User: I have an antibody Fv, a heavy chain (HC) and a light chain (LC), modelled against a DUF6966 domain-containing protein from Alteromonadales. Each chain is numbered sequentially from its first residue.
Target: MFDDMLSEMIELLKKSGNEHWTNWFQIAYDFNQSGKASESYRKVLGAYGGMGSFNDVFWNLPETEFARLEYLKGEIWNYAKANV
Starting design, HC then LC: VH: EVQLVESGPALVKPTQTLTLTCSFSGFSLSTSGVGVSWIRQPPGKALEWLALIYYFGGKDYITYSSSLKTRLTISKDTSKSQVVLTMTNMDPVDTATYYCARTGGDDYGTGSPLDLWGRGTLVTVSS VL: QPVLTQPPSASGTPGQRVTISCSGSSSLIRRSYISWYQQVPGTAPKLLIYGNNKRASGVPDRFSGSKSATSASLAISGLQSEDEADYYCAAVDRRGNRRWVFGGGTKLTVL

The two are predicted to dock like this:
């Protein structure tokens, strides 16, 4: 489920210490939880693309958690792109 | 059509400052995650990255090659669709073809590659 | 200063598979996205592979990229005479200043 993936990724982002992206995806999660699915998808997609984006970050996480975050990053984008 | 074209002097004397202009069309440096790099290639030698300017989240970001940082300045004029590179204290070893290239990519943004290159402009440094 | 090392040359015959390596320190390779560029003599470089293994638009599927702990590879299957060119790997560091580094290039000859 999209909200489960968001929730898990947010916990990994918190652990990584990246406040900017943690807050970004928290806003997307809150949109989803308040029934604003389209706003949630658009907020998610706004994090991606190009130099300096969410996809351009190297996470301060142990190897297993780093890989999990990278997996969720891709799956969350795929879901939002397909449903926006 | 997305294009980049380099312009500047073909010949520069040692110690002079080189100014190169990258004129582009079909994209904007006000688009988040989009930027322009300068790369050079001495005749018969490898590519060498020089500088990057990109826009993200309302701010411009600039990065230079560590070995050439003190000699380089990059700037942009978004209204003219131009990026300008200056390189001070030119020397014959700086003779190269100079390229500008866009950094961008797909809407996922993996890697931010140099996805479109200009044709290059040869700059010869000689007395 | 980070370094990417490529073999200076490679060769193959039409129809064969050729692999070009790109080596660096474990920390550089791990923290970077790798891209690959083709340069036909007398022309500007052209993007082939980005994000370690994704093909740029219009690049045939016989070109592929991969990355391991200390190296990256470009593979060209079904080699064709027009593939004769110089090939460069590049790394962009996902940390810090987003500096680029290019490998020294590999001249591919199609026999």
């Amino acid at each position: 489920m999209f909200d489960d993936m968001l929730s898990e990724m947010i916990e990994l982002l918190k652990k990584s210490g990246n406040e900017h992206w943690t807050n970004w995806f928290q806003i997307a999660y809150d949109f989803n939880q308040s029934g604003k699915a389209s706003e949630s998808y658009r907020k998610v997609l706004g994090a991606y693309g190009g130099m300096g984006s969410f996809n351009d970050v190297f996470w301060n996480l142990p190897e297993t958690e780093f890989a999990r975050l990278e997996y969720l990053k891709g799956e969350i984008w795929n879901y939002a792109k397909a449903n926006v | 059509e997305v294009q980049l074209v380099e312009s500047g002097p073909a010949l520069v004397k040692p110690t002079q400052t080189l100014t190169l202009t990258c004129s582009f069309s079909g994209f904007s440096l006000s688009t988040s995650g989009v930027g322009v790099s300068w790369i050079r290639q001495p005749p018969g030698k490898a590519l060498e990255w020089l500088a990057l300017i990109y826009y993200f989240g309302g701010k411009d970001y600039i990065t230079y090659s560590s070995s050439l940082k003190t000699r380089l300045t990059i700037s942009k004029d978004t209204s003219k669709s131009q990026v300008v590179l200056t390189m001070t204290n030119m020397d014959p070893v700086d003779t190269a073809t100079y390229y500008c290239a866009r950094t961008g990519g797909d809407d996922y943004g993996t890697g931010s590659p140099l996805d479109l290159w200009g044709r290059g402009t040869l700059v010869t440094v000689s007395s | 200063q980070p370094v990417l090392t490529q073999p200076p040359s490679a060769s193959g015959t039409p129809g064969q598979r050729v692999t070009i390596s790109c080596s660096g320190s474990s920390s550089l390779i791990r923290r970077s996205y790798i891209s690959w560029y083709q340069q036909v003599p007398g022309t500007a470089p052209k993007l082939l592979i980005y994000g370690n293994n994704k093909r740029a638009s219009g690049v045939p599927d016989r070109f592929s990229g991969s990355k391991s702990a200390t190296s990256a590879s470009l593979a060209i299957s079904g080699l064709q005479s027009e593939d004769e060119a110089d090939y460069y790997c590049a790394a962009v560091d996902r940390r810090g200043n987003r500096r680029w580094v290019f490998g020294g290039g590999t001249k591919l000859t199609v026999l």
How does it sit?

Expert: It grips a glycine-rich loop and the helices beside it. Everything here is computed, not measured: the poses are modelled, and each effect rests on how a structure prediction model scores the interface.

HC Gly33 shares a backbone-to-backbone hydrogen bond with target Met51, and HC Leu52, Tyr54 and Thr103 pack on that methionine. HC Phe56 packs on target Trp21, Gly52 and Ser53. In CDR-H3, HC Tyr108 lies among target Tyr48, Asn55, Gly74 and Trp77, while HC Asp107 forms a salt bridge with target Lys81. On the light chain, Tyr33 hydrogen-bonds target Asn55, Arg94 pairs with target Glu70, Arg98 pairs with target Asp56, and several arginines lie against target Phe58. This is the first template.

User: Take HC glycine 33 to isoleucine together with HC tyrosine 54 to leucine. What happens?

Expert: The mutant ranks lower, so the template stays. Gly33 has its backbone bond to target Met51, and Tyr54 packs on the same residue. The model places neither new side chain with confidence, so there are no new contacts to read. One plausible reason is size: position 33 may have no room for a branched side chain.

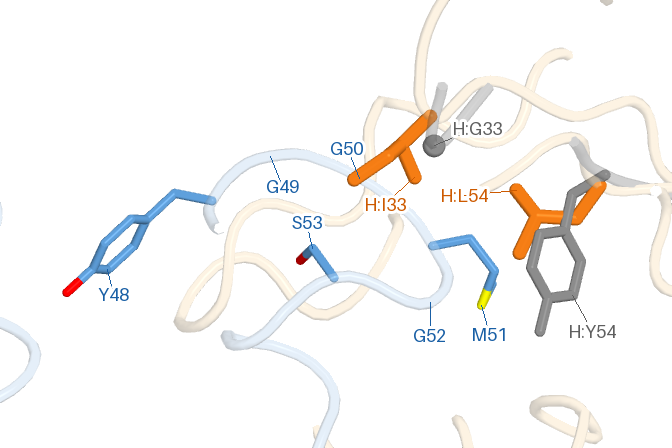
HC glycine 33 to isoleucine and HC tyrosine 54 to leucine, laid onto the earlier pose near target Tyr48 to Ser53 (old side chains gray, new ones orange, target residues blue). Throughout, dashed lines are the polar contacts of just the one model drawn; the text follows the consensus of the predictions, so the two can differ.

User: What about HC phenylalanine 56 to tyrosine with LC arginine 94 to tyrosine?

Expert: This pair is predicted to impair binding, and the template is unchanged. LC Arg94 does a lot in it: its side chain hydrogen-bonds the backbone of target Val57, packs on Val57 and Phe58, and forms a salt bridge with Glu70, despite having Lys73 nearby. Tyrosine has no positive charge to offer Glu70, which may be the cost. The mutant's pose is too uncertain to show what either change does.

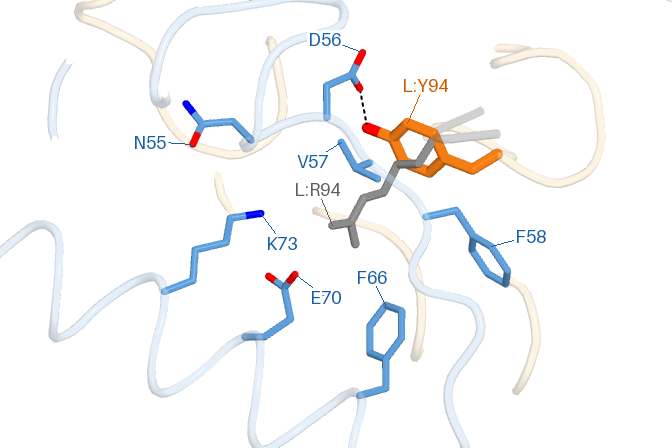
LC arginine 94 to tyrosine, near target Asn55, Asp56, Val57, Phe58, Phe66, Glu70 and Lys73.

User: Now HC glycine 33 to valine and LC arginine 95 to isoleucine.

Expert: Again the ranking is lower, and the template holds. Valine is smaller than isoleucine but still adds bulk where glycine has none, beside target Met51. LC Arg95 packs on target Phe58 in the template; whether isoleucine does the same can't be said, because the model isn't sure of this interface. The two effects can't be separated.

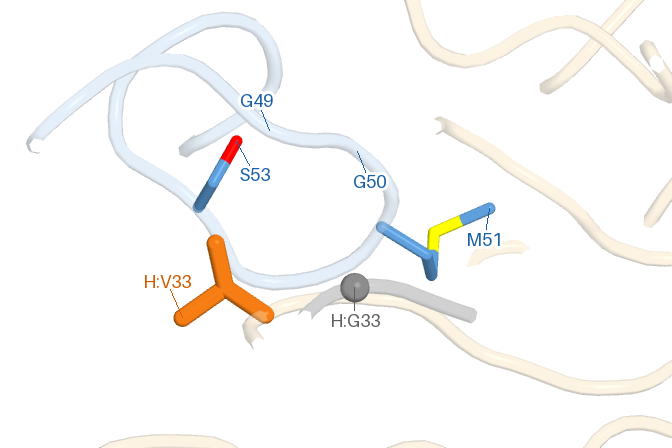
HC glycine 33 to valine, near target Gly49, Gly50, Met51 and Ser53.

User: Suppose both side chains are cut back: HC phenylalanine 56 to alanine and LC arginine 94 to glycine.

Expert: That mutant ranks lower too, and is not carried forward. Phe56 loses the ring that covers target Trp21, Gly52 and Ser53, and Arg94 loses the charge that pairs with target Glu70. Having less side chain to make contact probably explains the drop, though the resulting pose is not a confident one.

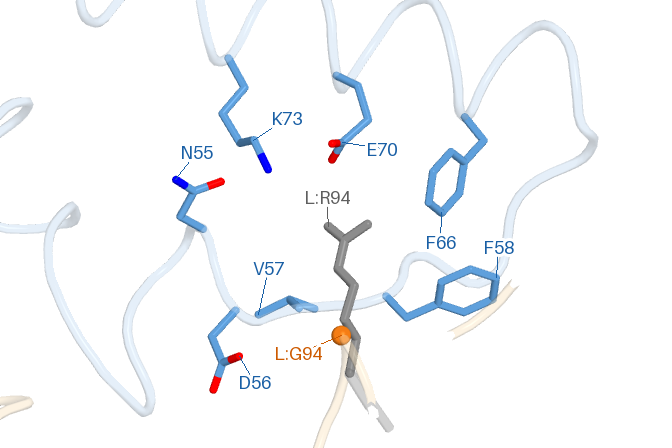
LC arginine 94 to glycine, laid onto the earlier pose near target Asn55, Asp56, Val57, Phe58, Phe66, Glu70 and Lys73.

User: And HC glycine 33 to phenylalanine with LC tyrosine 33 to leucine?

Expert: Binding is predicted to be impaired, so the template remains. The heavy-chain change puts a large ring at the tight spot by target Met51. The light-chain change removes the hydroxyl from a tyrosine that hydrogen-bonds target Asn55, and leucine can't replace that polar contact. Either loss could matter; without a trustworthy pose, neither can be singled out.

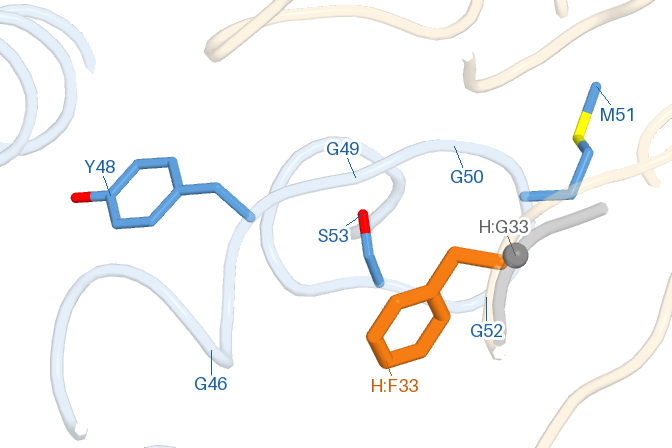
HC glycine 33 to phenylalanine, near target Gly46 and Tyr48 to Ser53.

User: Next, HC phenylalanine 56 to tyrosine with HC glycine 109 to proline.

Expert: This mutant ranks far higher and becomes the new template. Tyr56 still packs on target Gly52 and Ser53, though no longer on Trp21. Gly109 only grazes the target, whereas Pro109 packs on target Tyr48 and Trp77. Nearby, HC Gly111 gains two backbone hydrogen bonds to target Asn55, and LC Tyr33 gains one to Glu70; LC Arg31 comes off Phe58. Proline's stiffness may help hold the loop in place, but the pair is only tested together.

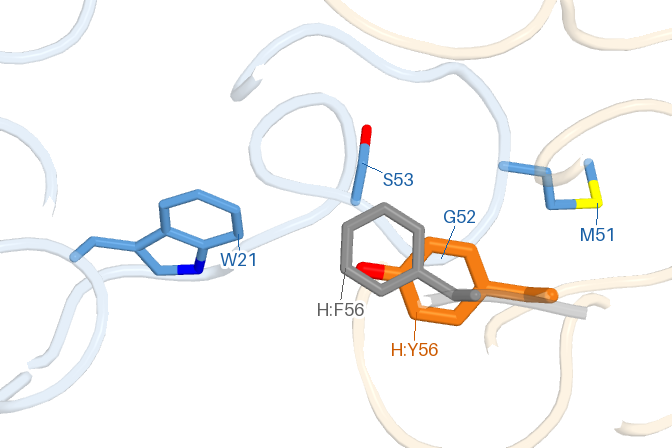
HC phenylalanine 56 to tyrosine, near target Trp21, Met51, Gly52 and Ser53.

User: On that template, try HC tyrosine 54 to lysine and HC threonine 110 to serine.

Expert: It ranks far lower, and the template stays put. Tyr54 packs on target Met51, and Thr110 packs on target Lys73. Lysine, like the leucine tried earlier, lacks tyrosine's aromatic ring, which may be what Met51 favors. Serine is slightly smaller than threonine. The model gives no reliable placement for either.

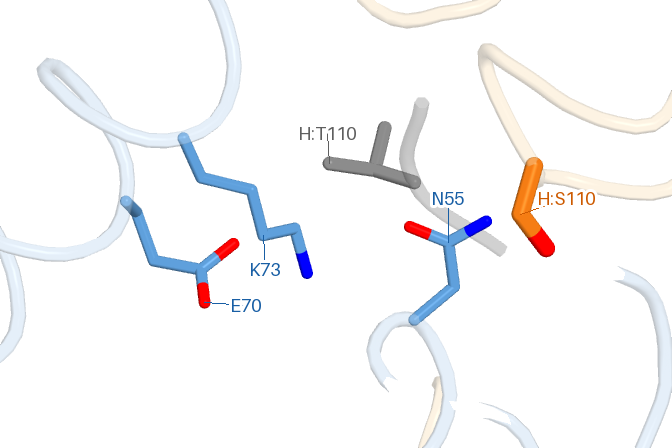
HC threonine 110 to serine, near target Asn55, Glu70 and Lys73.

User: How about HC serine 32 to proline and HC tyrosine 108 to arginine?

Expert: The mutant ranks lower; the template is kept. Ser32 only grazes target Gly49, and Pro32 makes no steady contact. Arg108 keeps the backbone hydrogen bond to target Asn55 and also packs on Trp77, while HC Asp107 regains its salt bridge with Lys81. Against that, HC Gly111 loses both bonds to Asn55 and HC Leu52 leaves Met51. Those losses may outweigh the gains.

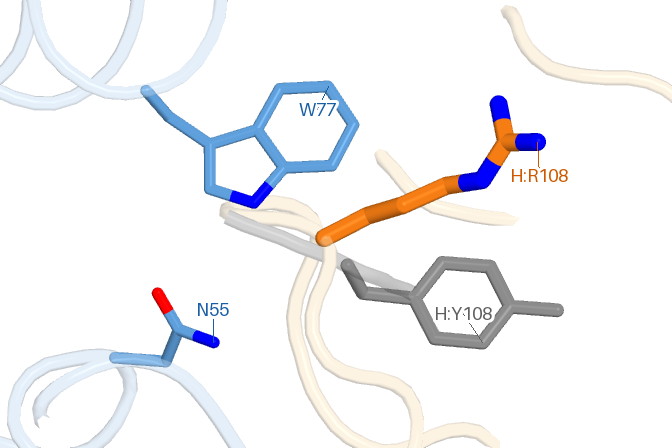
HC tyrosine 108 to arginine, near target Asn55 and Trp77.

User: HC tyrosine 56 to aspartate, with LC arginine 94 to tyrosine?

Expert: Far lower in the ranking, so nothing is carried forward. Asp56 merely grazes target Met51 and Gly52 where Tyr56 packs on Gly52 and Ser53. Tyr94 finds target Asp56 instead, by a hydrogen bond and packing, but gives up Val57, Phe58 and the salt bridge with Glu70. HC Ser112 also loses its hydrogen bond to the Met51 backbone. Losing a ring and a charge pair together is a likely cause.

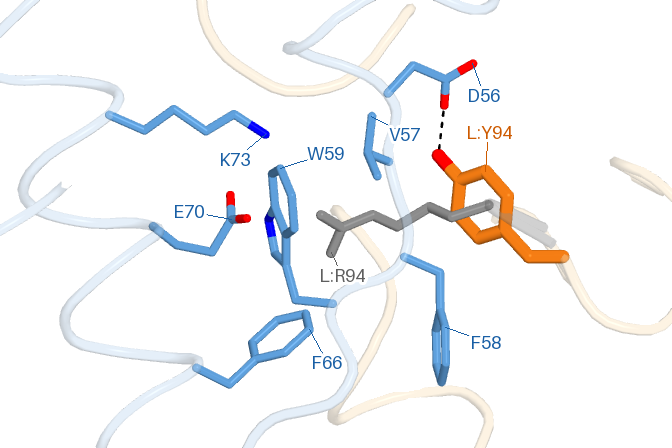
LC arginine 94 to tyrosine, near target Asp56, Val57, Phe58, Trp59, Phe66, Glu70 and Lys73.

User: HC aspartate 107 to tyrosine and LC arginine 30 to lysine?

Expert: This one is predicted to impair binding, and the template stands. Asp107 lies loosely by target Trp77 and Lys81; Tyr107 has no steady contact. Lys30 does gain a salt bridge with target Glu63. Yet HC Leu52 comes away from Met51, and HC Gly111 loses one of its bonds to Asn55. Removing a negative charge near Lys81 may also hurt.

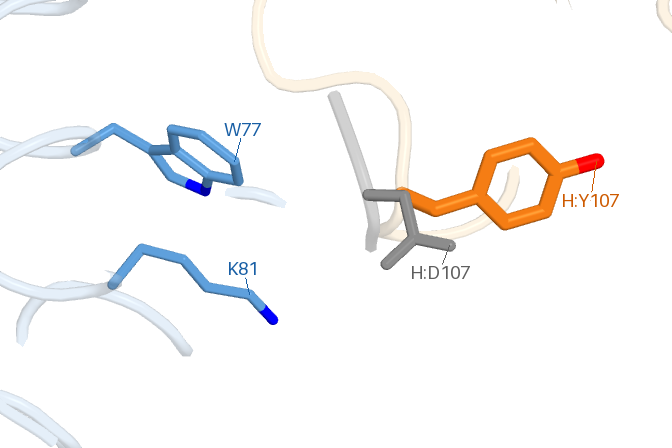
HC aspartate 107 to tyrosine, near target Trp77 and Lys81.

User: HC leucine 52 to tyrosine, paired with HC tyrosine 108 to alanine?

Expert: The pair ranks far lower and is dropped. Tyr52 packs on target Met51 just as Leu52 does. Ala108 keeps the backbone bond to target Asn55 and touches Trp77, but HC Gly111 loses both of its bonds to Asn55, and LC Arg98 no longer packs on Met51. The loosened hold on Asn55 is the likeliest reason, as with arginine at 108.

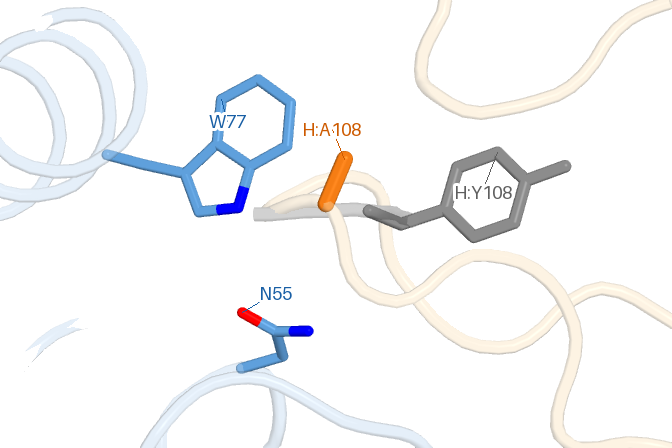
HC tyrosine 108 to alanine, near target Asn55 and Trp77.

User: HC aspartate 107 to phenylalanine with HC glycine 111 to glutamate?

Expert: Binding is predicted to be strongly impaired, and the template stays. The whole pose shifts. Phe107 just brushes target Trp77, and Glu111 has no steady contact where Gly111 makes two backbone bonds to Asn55. HC Gly33 loses its bond to Met51, and HC Tyr56 slides from Gly52 and Ser53 to Gly49 and Gly50. Glutamate's bulk in place of glycine may be what forces the move.

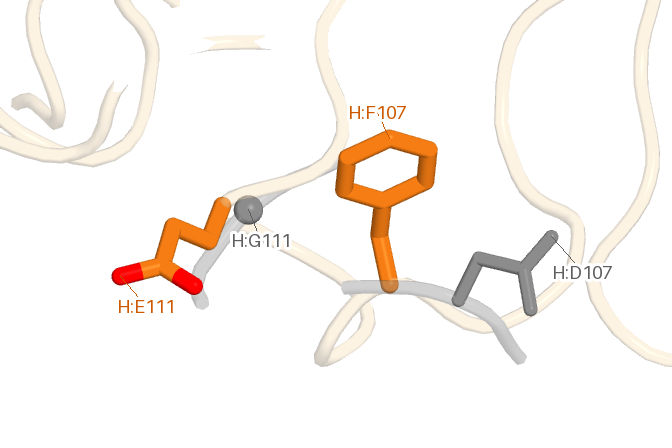
HC glycine 111 to glutamate and HC aspartate 107 to phenylalanine, with the old binder laid onto the new pose; no target residue is close enough to be drawn.

User: HC glycine 33 to glutamine and HC tyrosine 108 to phenylalanine?

Expert: The mutant ranks lower, leaving the template as it is. Gln33 packs on target Gly49 but loses the backbone bond to Met51, again consistent with a site too tight for a side chain. Phe108 keeps the backbone bond to Asn55, so the contacts show no clear harm from that change.

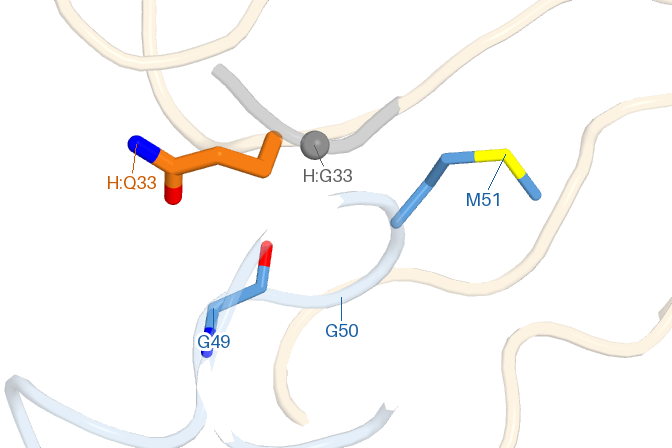
HC glycine 33 to glutamine, near target Gly49, Gly50 and Met51.

User: HC threonine 110 to phenylalanine with LC lysine 54 to asparagine?

Expert: It ranks far higher, and this mutant is the new template. Thr110 packs only on target Lys73; Phe110 spreads over Glu70, Lys73 and Gly74. LC position 54 has no steady contact before or after, so the larger ring is the likelier source of the gain, though the two aren't tested apart. LC Arg31 also returns to Phe58.

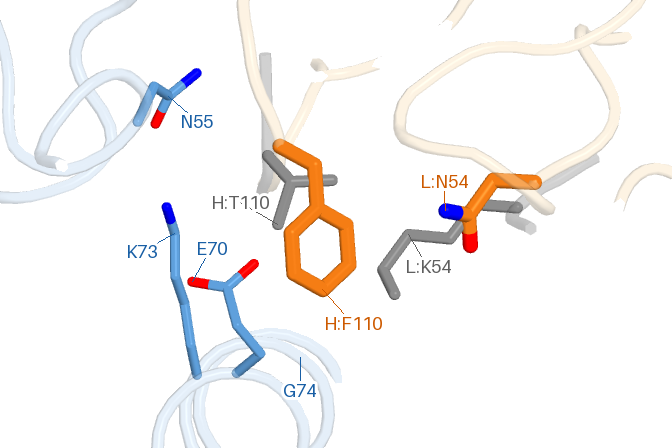
HC threonine 110 to phenylalanine and LC lysine 54 to asparagine, near target Asn55, Glu70, Lys73 and Gly74.

User: From there, HC proline 109 to isoleucine and HC phenylalanine 110 to threonine?

Expert: The ranking falls far below the template, which is retained. Ile109 only skims target Gly49 and Asn55, no longer packing on Tyr48 and Trp77. Thr110 skims Asn55 and leaves Glu70, Lys73 and Gly74. The pose shifts, and HC Tyr108 and Gly111 lose their bonds to Asn55. Losing proline's stiffness and phenylalanine's ring together plausibly frees the loop.

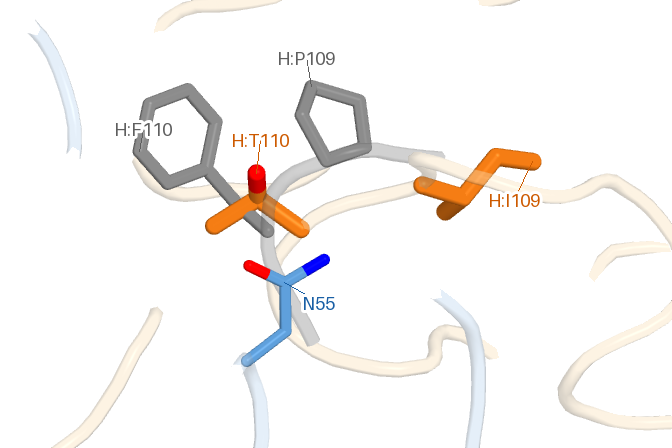
HC proline 109 to isoleucine and HC phenylalanine 110 to threonine, with the old binder laid onto the new pose near target Asn55.

User: HC glycine 105 to methionine and LC arginine 31 to histidine?

Expert: This mutant ranks lower and goes no further. His31 packs on target Phe58, as Arg31 does, and adds Phe66. Met105, however, has no steady contact, where Gly105 shares a backbone-to-backbone bond with Gly50. That lost bond is the probable cost, with methionine's bulk a likely culprit.

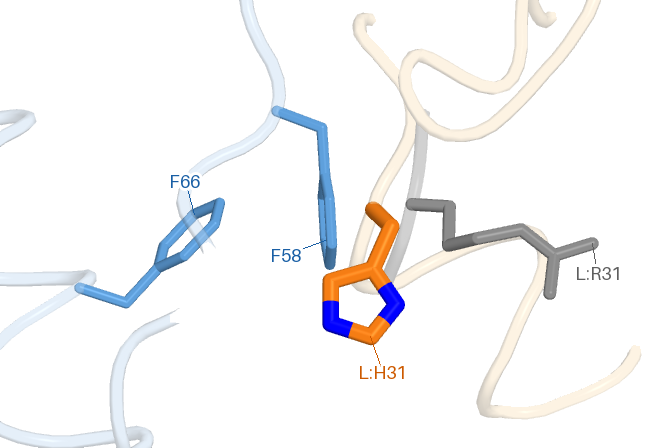
LC arginine 31 to histidine, near target Phe58 and Phe66.

User: HC proline 109 to arginine with LC arginine 95 to methionine?

Expert: It ranks far lower, and the template is untouched. The contacts don't explain why: Arg109 still packs on target Tyr48 and Trp77, Met95 still packs on Phe58, and LC Arg30 even joins it there.

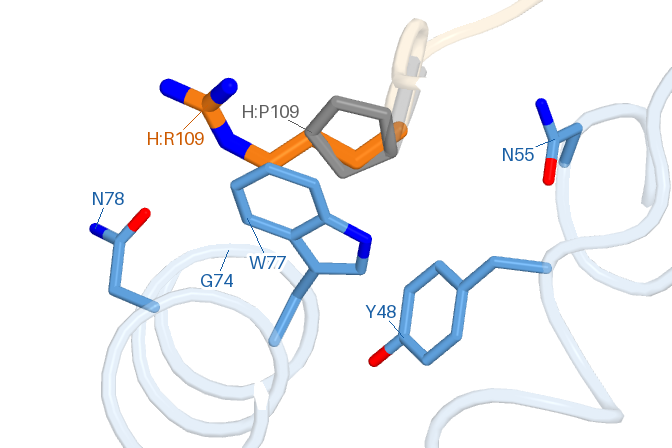
HC proline 109 to arginine, near target Tyr48, Asn55, Gly74, Trp77 and Asn78.

User: HC proline 109 to arginine again, now with LC arginine 94 to lysine?

Expert: Once more the mutant ranks far lower, and the template stays. Arg109 keeps Trp77 and hydrogen-bonds target Asn78, but leaves Tyr48. Lys94 packs on target Asp56 and loses Val57, Phe58 and the salt bridge with Glu70, so positive charge alone seems not to be enough. LC Arg31 picks up the backbones of Trp59 and Leu61, while HC Gly111 loses both bonds to Asn55.

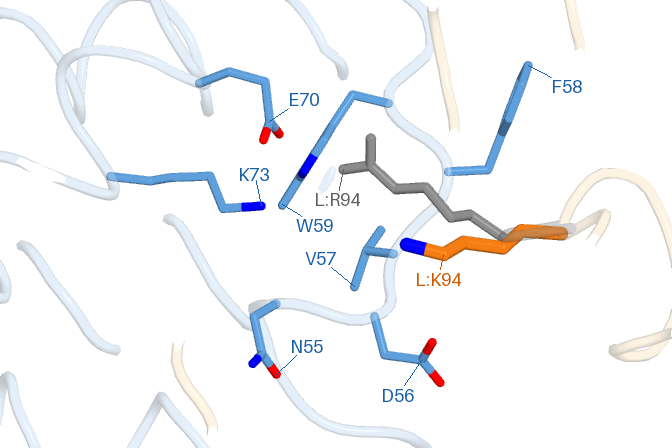
LC arginine 94 to lysine, near target Asn55, Asp56, Val57, Phe58, Trp59, Glu70 and Lys73.

User: So which design comes out on top?

Expert: The template carrying HC Tyr56, Pro109 and Phe110 and LC Asn54. It ranks far higher than the starting design, and its modelled interface is confident.
Best design, HC then LC: VH: EVQLVESGPALVKPTQTLTLTCSFSGFSLSTSGVGVSWIRQPPGKALEWLALIYYYGGKDYITYSSSLKTRLTISKDTSKSQVVLTMTNMDPVDTATYYCARTGGDDYPFGSPLDLWGRGTLVTVSS VL: QPVLTQPPSASGTPGQRVTISCSGSSSLIRRSYISWYQQVPGTAPKLLIYGNNNRASGVPDRFSGSKSATSASLAISGLQSEDEADYYCAAVDRRGNRRWVFGGGTKLTVL

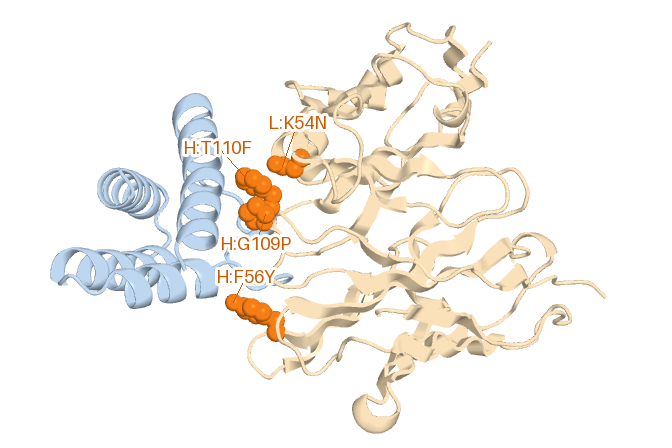
The whole final complex, target pale blue and binder pale orange, with the side chains that differ from the start as orange spheres.

User: What does this target want from a binder?

Expert: The predictions favor a close backbone fit along the target's glycine-rich loop. Keep glycine at HC 33, 105 and 111, where backbone bonds reach Met51, Gly50 and Asn55; every side chain tried there ranks lower, though always alongside another change.

Around that, they favor aromatic rings: tyrosine at HC 54 against Met51, tyrosine at HC 56 over Gly52 and Ser53, and phenylalanine at HC 110 across Glu70, Lys73 and Gly74. Proline suits HC 109, beside Tyr48 and Trp77; isoleucine and arginine both fare far worse there, in pairs. Tyrosine at HC 108 also looks worth keeping, though its contacts don't fully say why.

On the light chain, keep arginine at 94 for Glu70, Val57 and Phe58: tyrosine, glycine and lysine all rank lower in pairs. Arg98 pairs with Asp56 and is never varied, and Tyr33 reaches Glu70 and Lys73. Avoid bulk at the glycines, small or charged residues at HC 56, and trading away the charge pair at LC 94.